The target is an HRDC domain-containing protein from the Chryseobacterium group.

Target sequence: MKVKILKVRITDEHLLSDQKLVDEFLLNHEICNVNSSFVYEENYWSACVYYEDKKKKEDTLSTTLNEPKAQKYSVEDQELNTDEIKILESLKLWRSEKAKEQNLPVYFIATNKELSSIAKFKPFKKEELQEIKGFGKFKIEHYGSEIIEILEQI

Starting binder sequence: DPALVNAMADLIRIDGLGESTYRNEFSRFRDGLPDEGIPMSEARMRFEFRRQWDAAAAEYRRRQQ

Here is the predicted structure of the unmutated complex.
């Protein structure tokens, strides 16, 4: 187990670059634990990251081409038209009621991106929800039928 | 939070205890954070989610016994 101390300065000039360095470190290593503390005298976050190096995969280098996986549908920075906004608002109401009923955070039911993607994609049946980024078998099984019912009633 | 731990343990049972499920659920957690106030650092987001995930994974394993 190794330890790395990372510094995130919160000034406008450094915040994005320092966050990017932390992000790269976290993505490139197996993280065991993180302790962070704000150093108010110098206005930065100090993160003590406990990690292990990723093992190099023992690999006969395959000459097989790696094909990219088909991307699931996701709405990113796209505008919704009036009909799509109506659908989204109905889905948000359902999400809020479901979250309250189950005592769960709303994001666990569905994120805003997921609901927006559903509003634009307009699945006809619950099996089509597997095309939505973030929707796995659990979400389809537990929420899929209710989502389709809402879409049918609009 | 016991409701979330239980629900995430069920998610792990259905979707699998693996890196792709972890990454997907972390991304959903990050997307669900509020836009207002002082932003939480990436390191803090990973710490908070990892703690939640480990509790759910432990509950999932307990149920398998």
């Amino acid at each position: 187990m190794k330890v790395k101390i990372l510094k995130v300065r919160i000034t406008d000039e450094h915040l994005l670059s320092d966050q990017k360095l932390v992000d790269e470190f976290l993505l490139n290593h197996e993280i065991c634990n993180v302790n962070s503390s704000f150093v108010y005298e110098e206005n930065y976050w100090s993160a003590c990251v406990y990690y292990e190096d990723k093992k190099k995969k023992e690999d006969t280098l395959s000459t097989t081409l790696n094909e990219p996986k088909a991307q699931k549908y996701s709405v990113e920075d796209q505008e919704l038209n009036t009909d799509e906004i109506k659908i989204l608002e109905s889905l948000k109401l359902w999400r809020s009621e479901k979250a309250k009923e189950q005592n769960l955070p709303v994001y666990f039911i569905a994120t805003n991106k997921e609901l927006s993607s559903i509003a634009k994609f307009k699945p006809f049946k619950k099996e089509e929800l597997q095309e939505i980024k973030g929707f796995g078998k659990f979400k389809i099984e537990h929420y899929g039928s209710e989502i389709i019912e809402i879409l049918e009633q609009i | 939070d016991p409701a979330l731990v239980n629900a995430m343990a069920d998610l792990i049972r259905i979707d699998g205890l693996g890196e792709s499920t972890y990454r997907n659920e972390f991304s959903r957690f990050r997307d669900g954070l509020p836009d207002e106030g002082i932003p939480m650092s990436e390191a803090r987001m990973r710490f908070e989610f990892r703690r939640q995930w480990d509790a759910a994974a432990a509950e999932y394993r307990r149920r398998q016994q």

All structures and binding outcomes here were computed, not measured.

## Trial 1

The binder variant with Leu11 to Ile, Asn24 to Asp and Ala43 to Glu was predicted to bind far more weakly than the starting design, which remained the running best. Leu11, in the first helix, had rested against the target's Phe108 and Phe138, while Asn24, in the second, had hydrogen-bonded to the target's Gly134 backbone. Ala43 had no lasting contact. The variant could not be placed reliably, leaving the cause open.

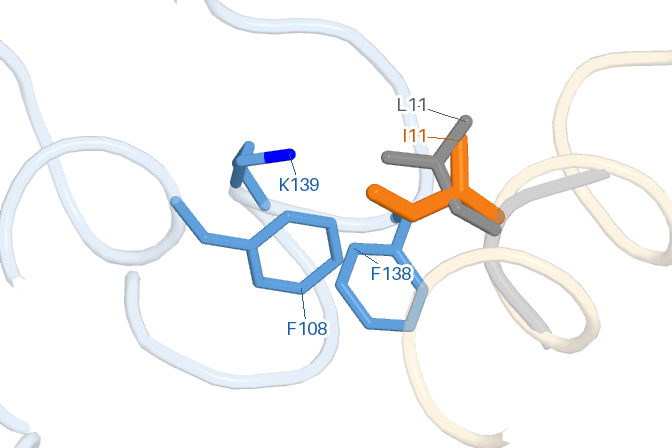
Leu11 to Ile near target Phe108, Phe138 and Lys139, with the old side chain gray, the new one orange and target residues blue. The close-ups each come from a single predicted structure, whose polar contacts are dashed; the text counts only contacts that most of the models share.

## Trial 2

For predicted binding, Asp10 to Ile with Phe29 to Trp was strongly detrimental. Asp10 had lain against target Phe138, and Phe29 against target Tyr107. No dependable complex emerged. Branching at 10 or extra bulk at 29 may have spoiled the fit.

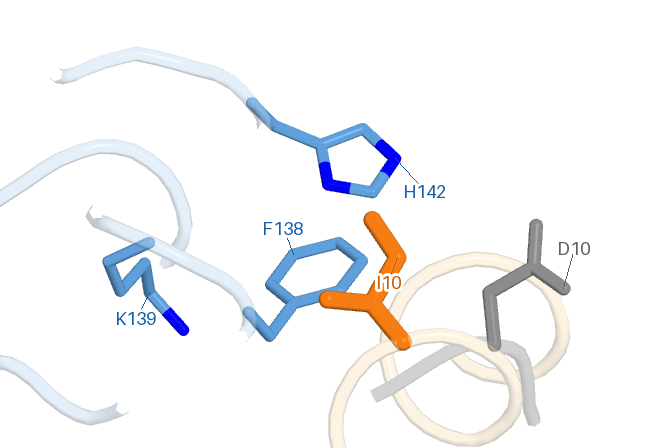
Asp10 to Ile near target Phe138, Lys139 and His142.

## Trial 3

Together, Met8 to Phe, Asn24 to Arg and Gln52 to Met increased predicted affinity, and all were carried into a new running best. Phe8 kept methionine's contact with target Phe108. Arg24 leaned on target Gly134 instead of hydrogen-bonding to it, and Met52, in the third helix, gave up glutamine's hydrogen bond to target Tyr107.

The binder resettled, losing some contacts, including its Glu25 salt bridge to target Lys139. Its Asp35 and Glu36 gained hydrogen bonds to target Asn112 and the Val106 backbone, respectively, which may have helped.

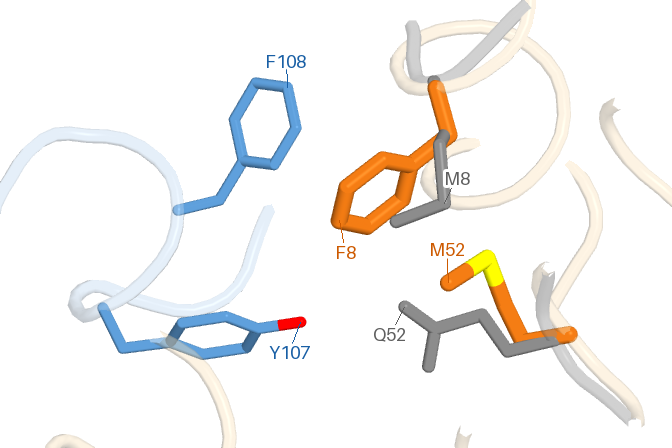
Met8 to Phe and Gln52 to Met near target Tyr107 and Phe108.

## Trial 4

The variant with Pro34 to Glu and Ala43 to Asp was a stronger predicted binder and became the running best. Neither new residue touched the target consistently, and Ala43's contact with target Leu26 disappeared. Binder Asp31 gained contact with target Thr111, while Glu36 lost its hydrogen bond. These contacts did not clearly explain the improvement.

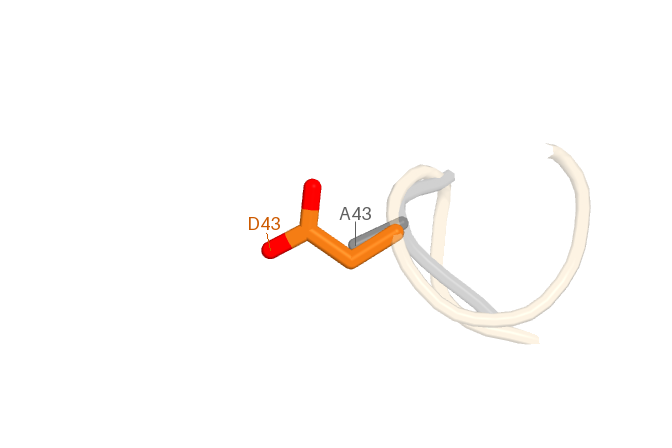
Ala43 to Asp, with no target residue close enough to draw.

## Trial 5

Combining Phe8 to Met, Glu42 to Tyr and Met52 to Gln was neutral for predicted binding, so the running best stood. Met8 still met target Phe108, Gln52 only grazed target Tyr107, and position 42 stayed free. Undoing two of trial 3's changes cost little, hinting that Arg24 mattered there, though it was never tested alone.

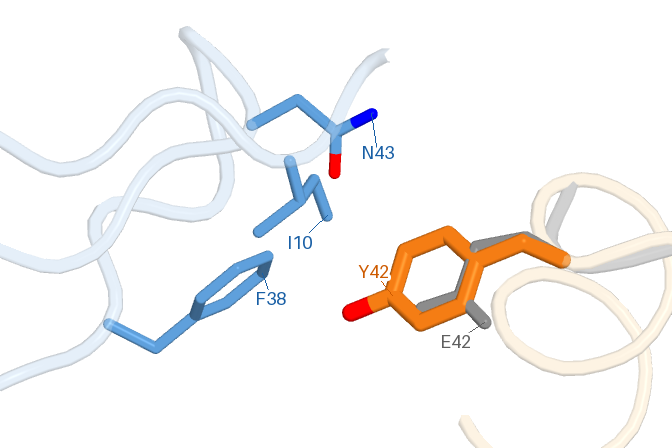
Glu42 to Tyr near target Ile10, Phe38 and Asn43.

## Trial 6

Leu4 to Ala, Asp10 to His and Gly32 to Gln sharply decreased predicted affinity and were dropped. Leu4 had covered the target's Leu104, Pro105 and Phe108, whereas Asp10 and Gly32 had only brushed the target. No reliable placement was found. Alanine probably left this hydrophobic patch underfilled, though the other changes could also have hurt.

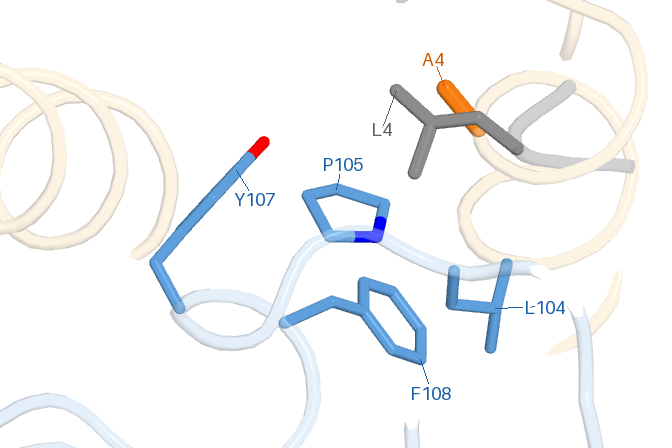
Leu4 to Ala near target Leu104, Pro105, Tyr107 and Phe108.

## Trial 7

Set against the running best, the Ala7 to Trp and Asp31 to Met variant was predicted to bind more weakly. Trp7 kept alanine's contacts with target Leu104 and Phe108, reached Phe138 and hydrogen-bonded to Tyr143. However, binder Leu4, Leu11 and Phe29 each lost a partner, suggesting that the large ring displaced its neighbours. Uncharged Met31 also lost the salt bridge to target Lys113.

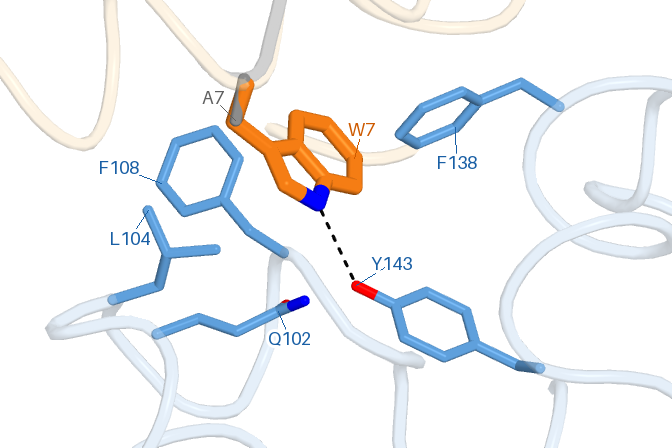
Ala7 to Trp among target Gln102, Leu104, Phe108, Phe138 and Tyr143.

## Trial 8

In the prediction, Pro2 to Asn with Phe8 to Met was neutral and was not kept. Position 2 had no lasting contact either way, and Met8 again lay against target Phe108. Hydrophobic contact there apparently did not require an aromatic ring.

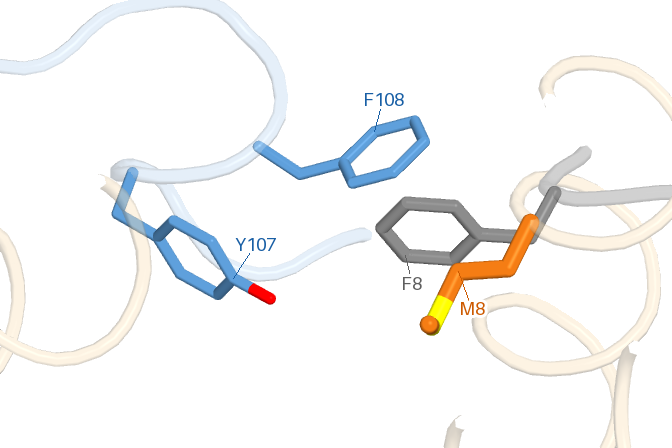
Phe8 to Met beside target Tyr107 and Phe108.

## Trial 9

Leu11 to His with Arg28 to Gln greatly lowered predicted affinity relative to the running best. Arg28 had hydrogen-bonded to the backbone of target Tyr107 and Phe108 and formed a salt bridge with Glu114. Glutamine is shorter and uncharged, while histidine brought polarity to a position between two target phenylalanines. Either could explain why no credible complex was obtained.

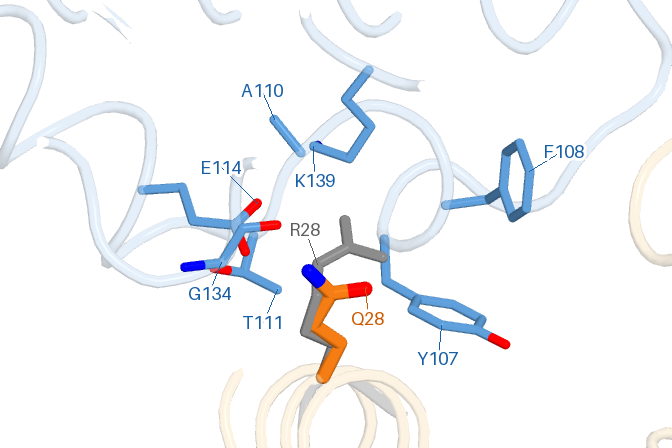
Arg28 to Gln near target Tyr107, Phe108, Thr111 and Glu114.

## Trial 10

The Asp10 to Asn and Ile14 to Tyr variant was predicted to bind about as well as the running best, which stayed. Asn10 sat more closely against target Phe138. Tyr14 kept isoleucine's contacts with target Lys137 and Phe138 and added Glu141 and His142. Binder Asp15 and Asp31 lost some packing, perhaps offsetting these gains.

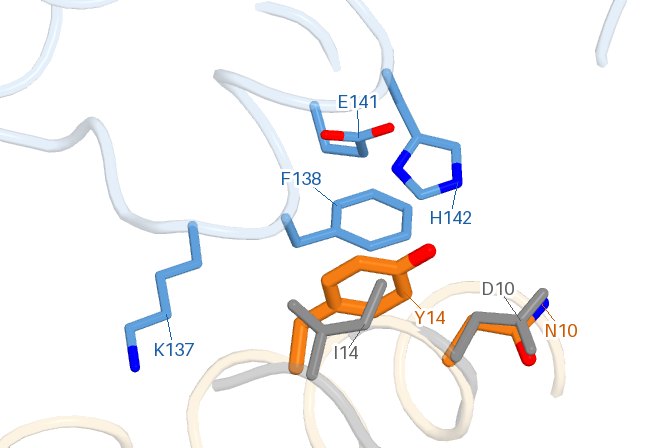
Ile14 to Tyr and Asp10 to Asn beside target Lys137, Phe138, Glu141 and His142.

## Trial 11

For modelled binding, Asp10 to Trp, Arg28 to Lys and Phe49 to Tyr were together highly detrimental and were discarded. The variant had no trustworthy placement. Lysine kept the positive charge but lacked arginine's broad hydrogen-bonding group, which may have been needed to engage the target backbone and Glu114 together. Trp10 could also have crowded target Phe138. Phe49 had merely skimmed target Tyr107.

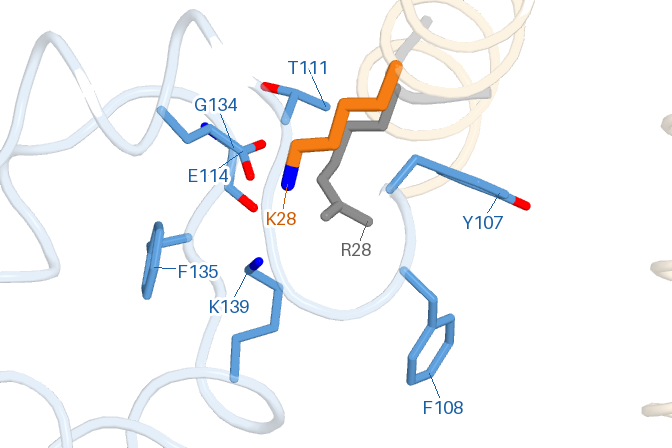
Arg28 to Lys near target Tyr107, Phe108, Glu114 and Lys139.

## Trial 12

Ala3 to Val, Asp35 to Leu and Arg44 to Gln decreased predicted affinity, leaving the running best in place. Val3 made firmer contact with target Asn103 and Leu104, and position 44 remained free. Leu35 still touched target Asn112 but could not reproduce aspartate's hydrogen bond to its backbone, a plausible source of the loss.

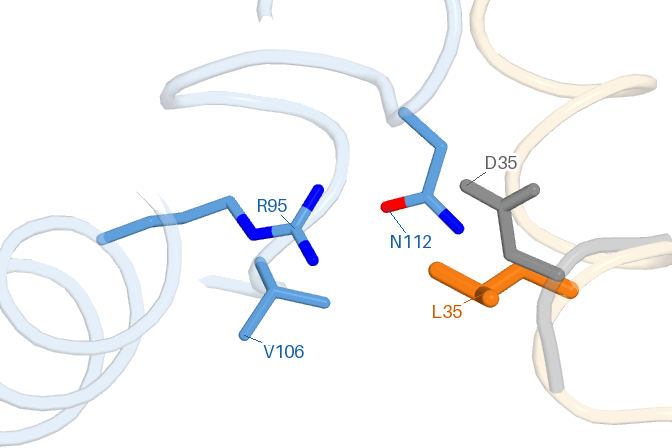
Asp35 to Leu near target Arg95, Val106 and Asn112.

## Trial 13

The variant with Ala3 to Leu, Asp31 to Glu and Glu42 to Tyr was a roughly equivalent predicted binder and was not adopted. Leu3 met target Asn103, and Tyr42 grazed target Lys54. Glu31 exchanged the salt bridge with target Lys113 for a hydrogen bond to Thr111, suggesting that either polar interaction could serve.

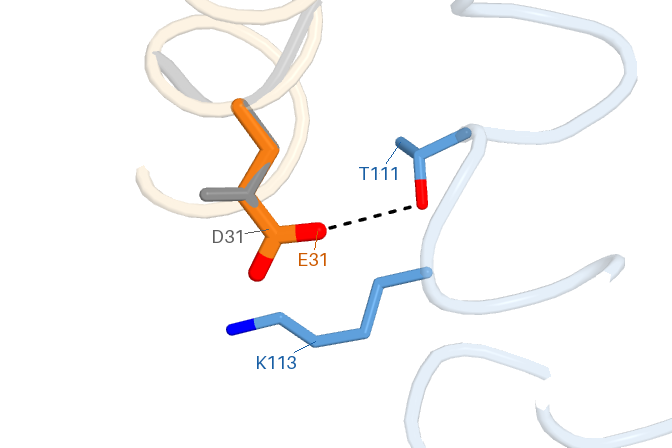
Asp31 to Glu beside target Thr111 and Lys113.

## Trial 14

Leu4 to Val with Arg24 to Thr was detrimental to predicted binding and was set aside. The shorter Val4 retained target Pro105 but lost Leu104 and Phe108, and Thr24 scarcely reached target Gly134. Binder Glu25 regained its salt bridge to target Lys139, apparently too little to repay the lost packing.

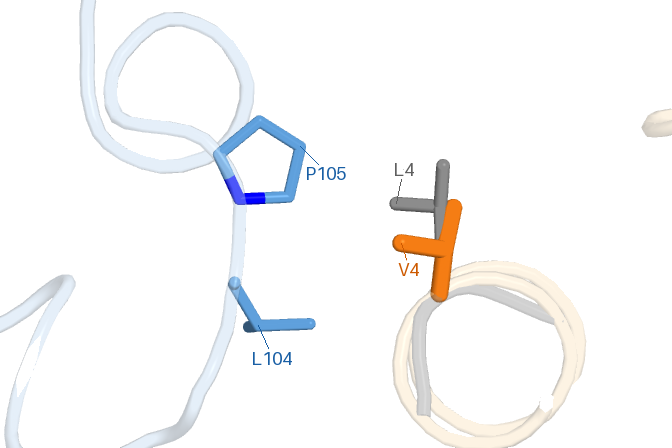
Leu4 to Val beside target Leu104 and Pro105.

## Trial 15

Leu11 to Phe with Glu42 to Trp reduced predicted affinity below that of the running best. Phe11 touched target Phe138 but no longer Phe108, and binder Asp15 lost its hydrogen bond to the target's Lys137 backbone. Trp42 made no lasting contact, so a poor fit at 11 seemed the likelier cause.

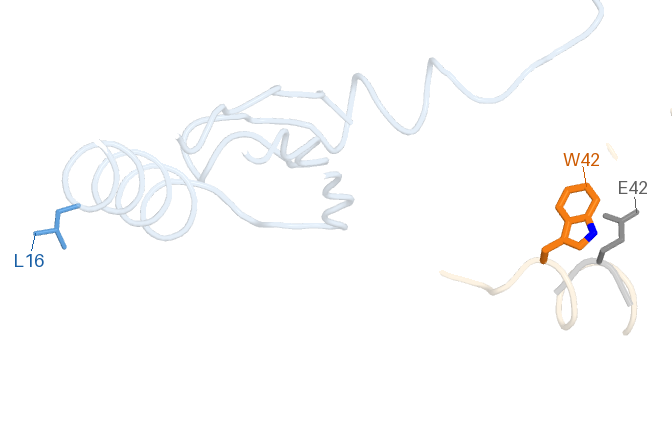
Glu42 to Trp near target Leu16.

## Trial 16

The variant with Leu4 to Met, Ala7 to Ile and Leu11 to Met was a weaker predicted binder than the running best. Ile7 added contact with target Phe138, but both methionines lost target Phe108, and Met4 traded Leu104 for Tyr107. Hydrophobicity alone seemed insufficient without the matching shapes.

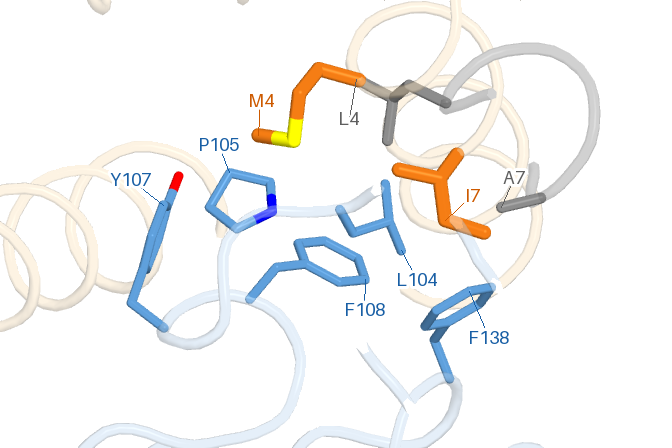
Leu4 to Met and Ala7 to Ile near target Leu104, Pro105, Tyr107, Phe108 and Phe138.

## The overall best design

The best design came from trial 4 and carried Met8 to Phe, Asn24 to Arg, Pro34 to Glu, Ala43 to Asp and Gln52 to Met. It was predicted to bind far better than the starting design, with a confidently modelled interface.

Final binder sequence: DPALVNAFADLIRIDGLGESTYRREFSRFRDGLEDEGIPMSEDRMRFEFRRMWDAAAAEYRRRQQ

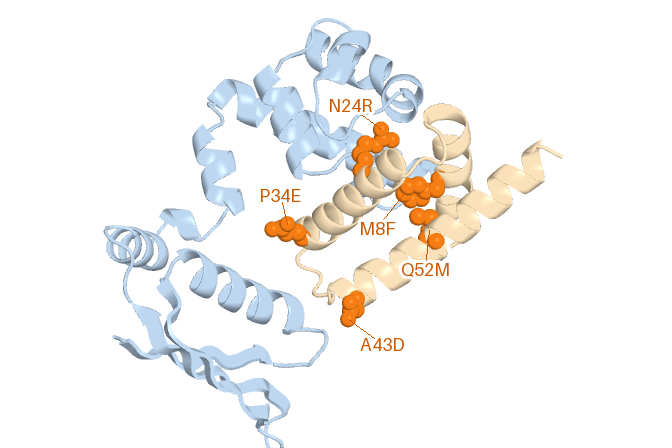
The final complex, with the target pale blue, the binder pale orange and side chains that differ from the start as orange spheres.

Because changes always came in groups, preferences at single positions remain inferences. The predictions favored a closely fitted hydrophobic face on the binder's first helix, covering target Leu104, Pro105, Phe108 and Phe138. That meant leucine at 4 and 11, a small alanine at 7, phenylalanine or methionine at 8, and isoleucine or tyrosine at 14. Binder Asp15 held the backbone of target Lys137 and Phe138.

On the second helix, the predictions favored Arg28 to link the target backbone and Glu114, Arg24 against target Gly134 and Phe29 against target Tyr107. They also favored an acidic residue at 31 near target Thr111 and Lys113, and Asp35 to hydrogen-bond with target Asn112.

The changes to avoid, on these predictions, were replacing Leu4, Leu11 or Arg28, enlarging Ala7, putting anything bulkier than aspartate or asparagine at 10, and making 31 or 35 hydrophobic. Extra contacts brought no predicted gain when they came at the expense of established ones.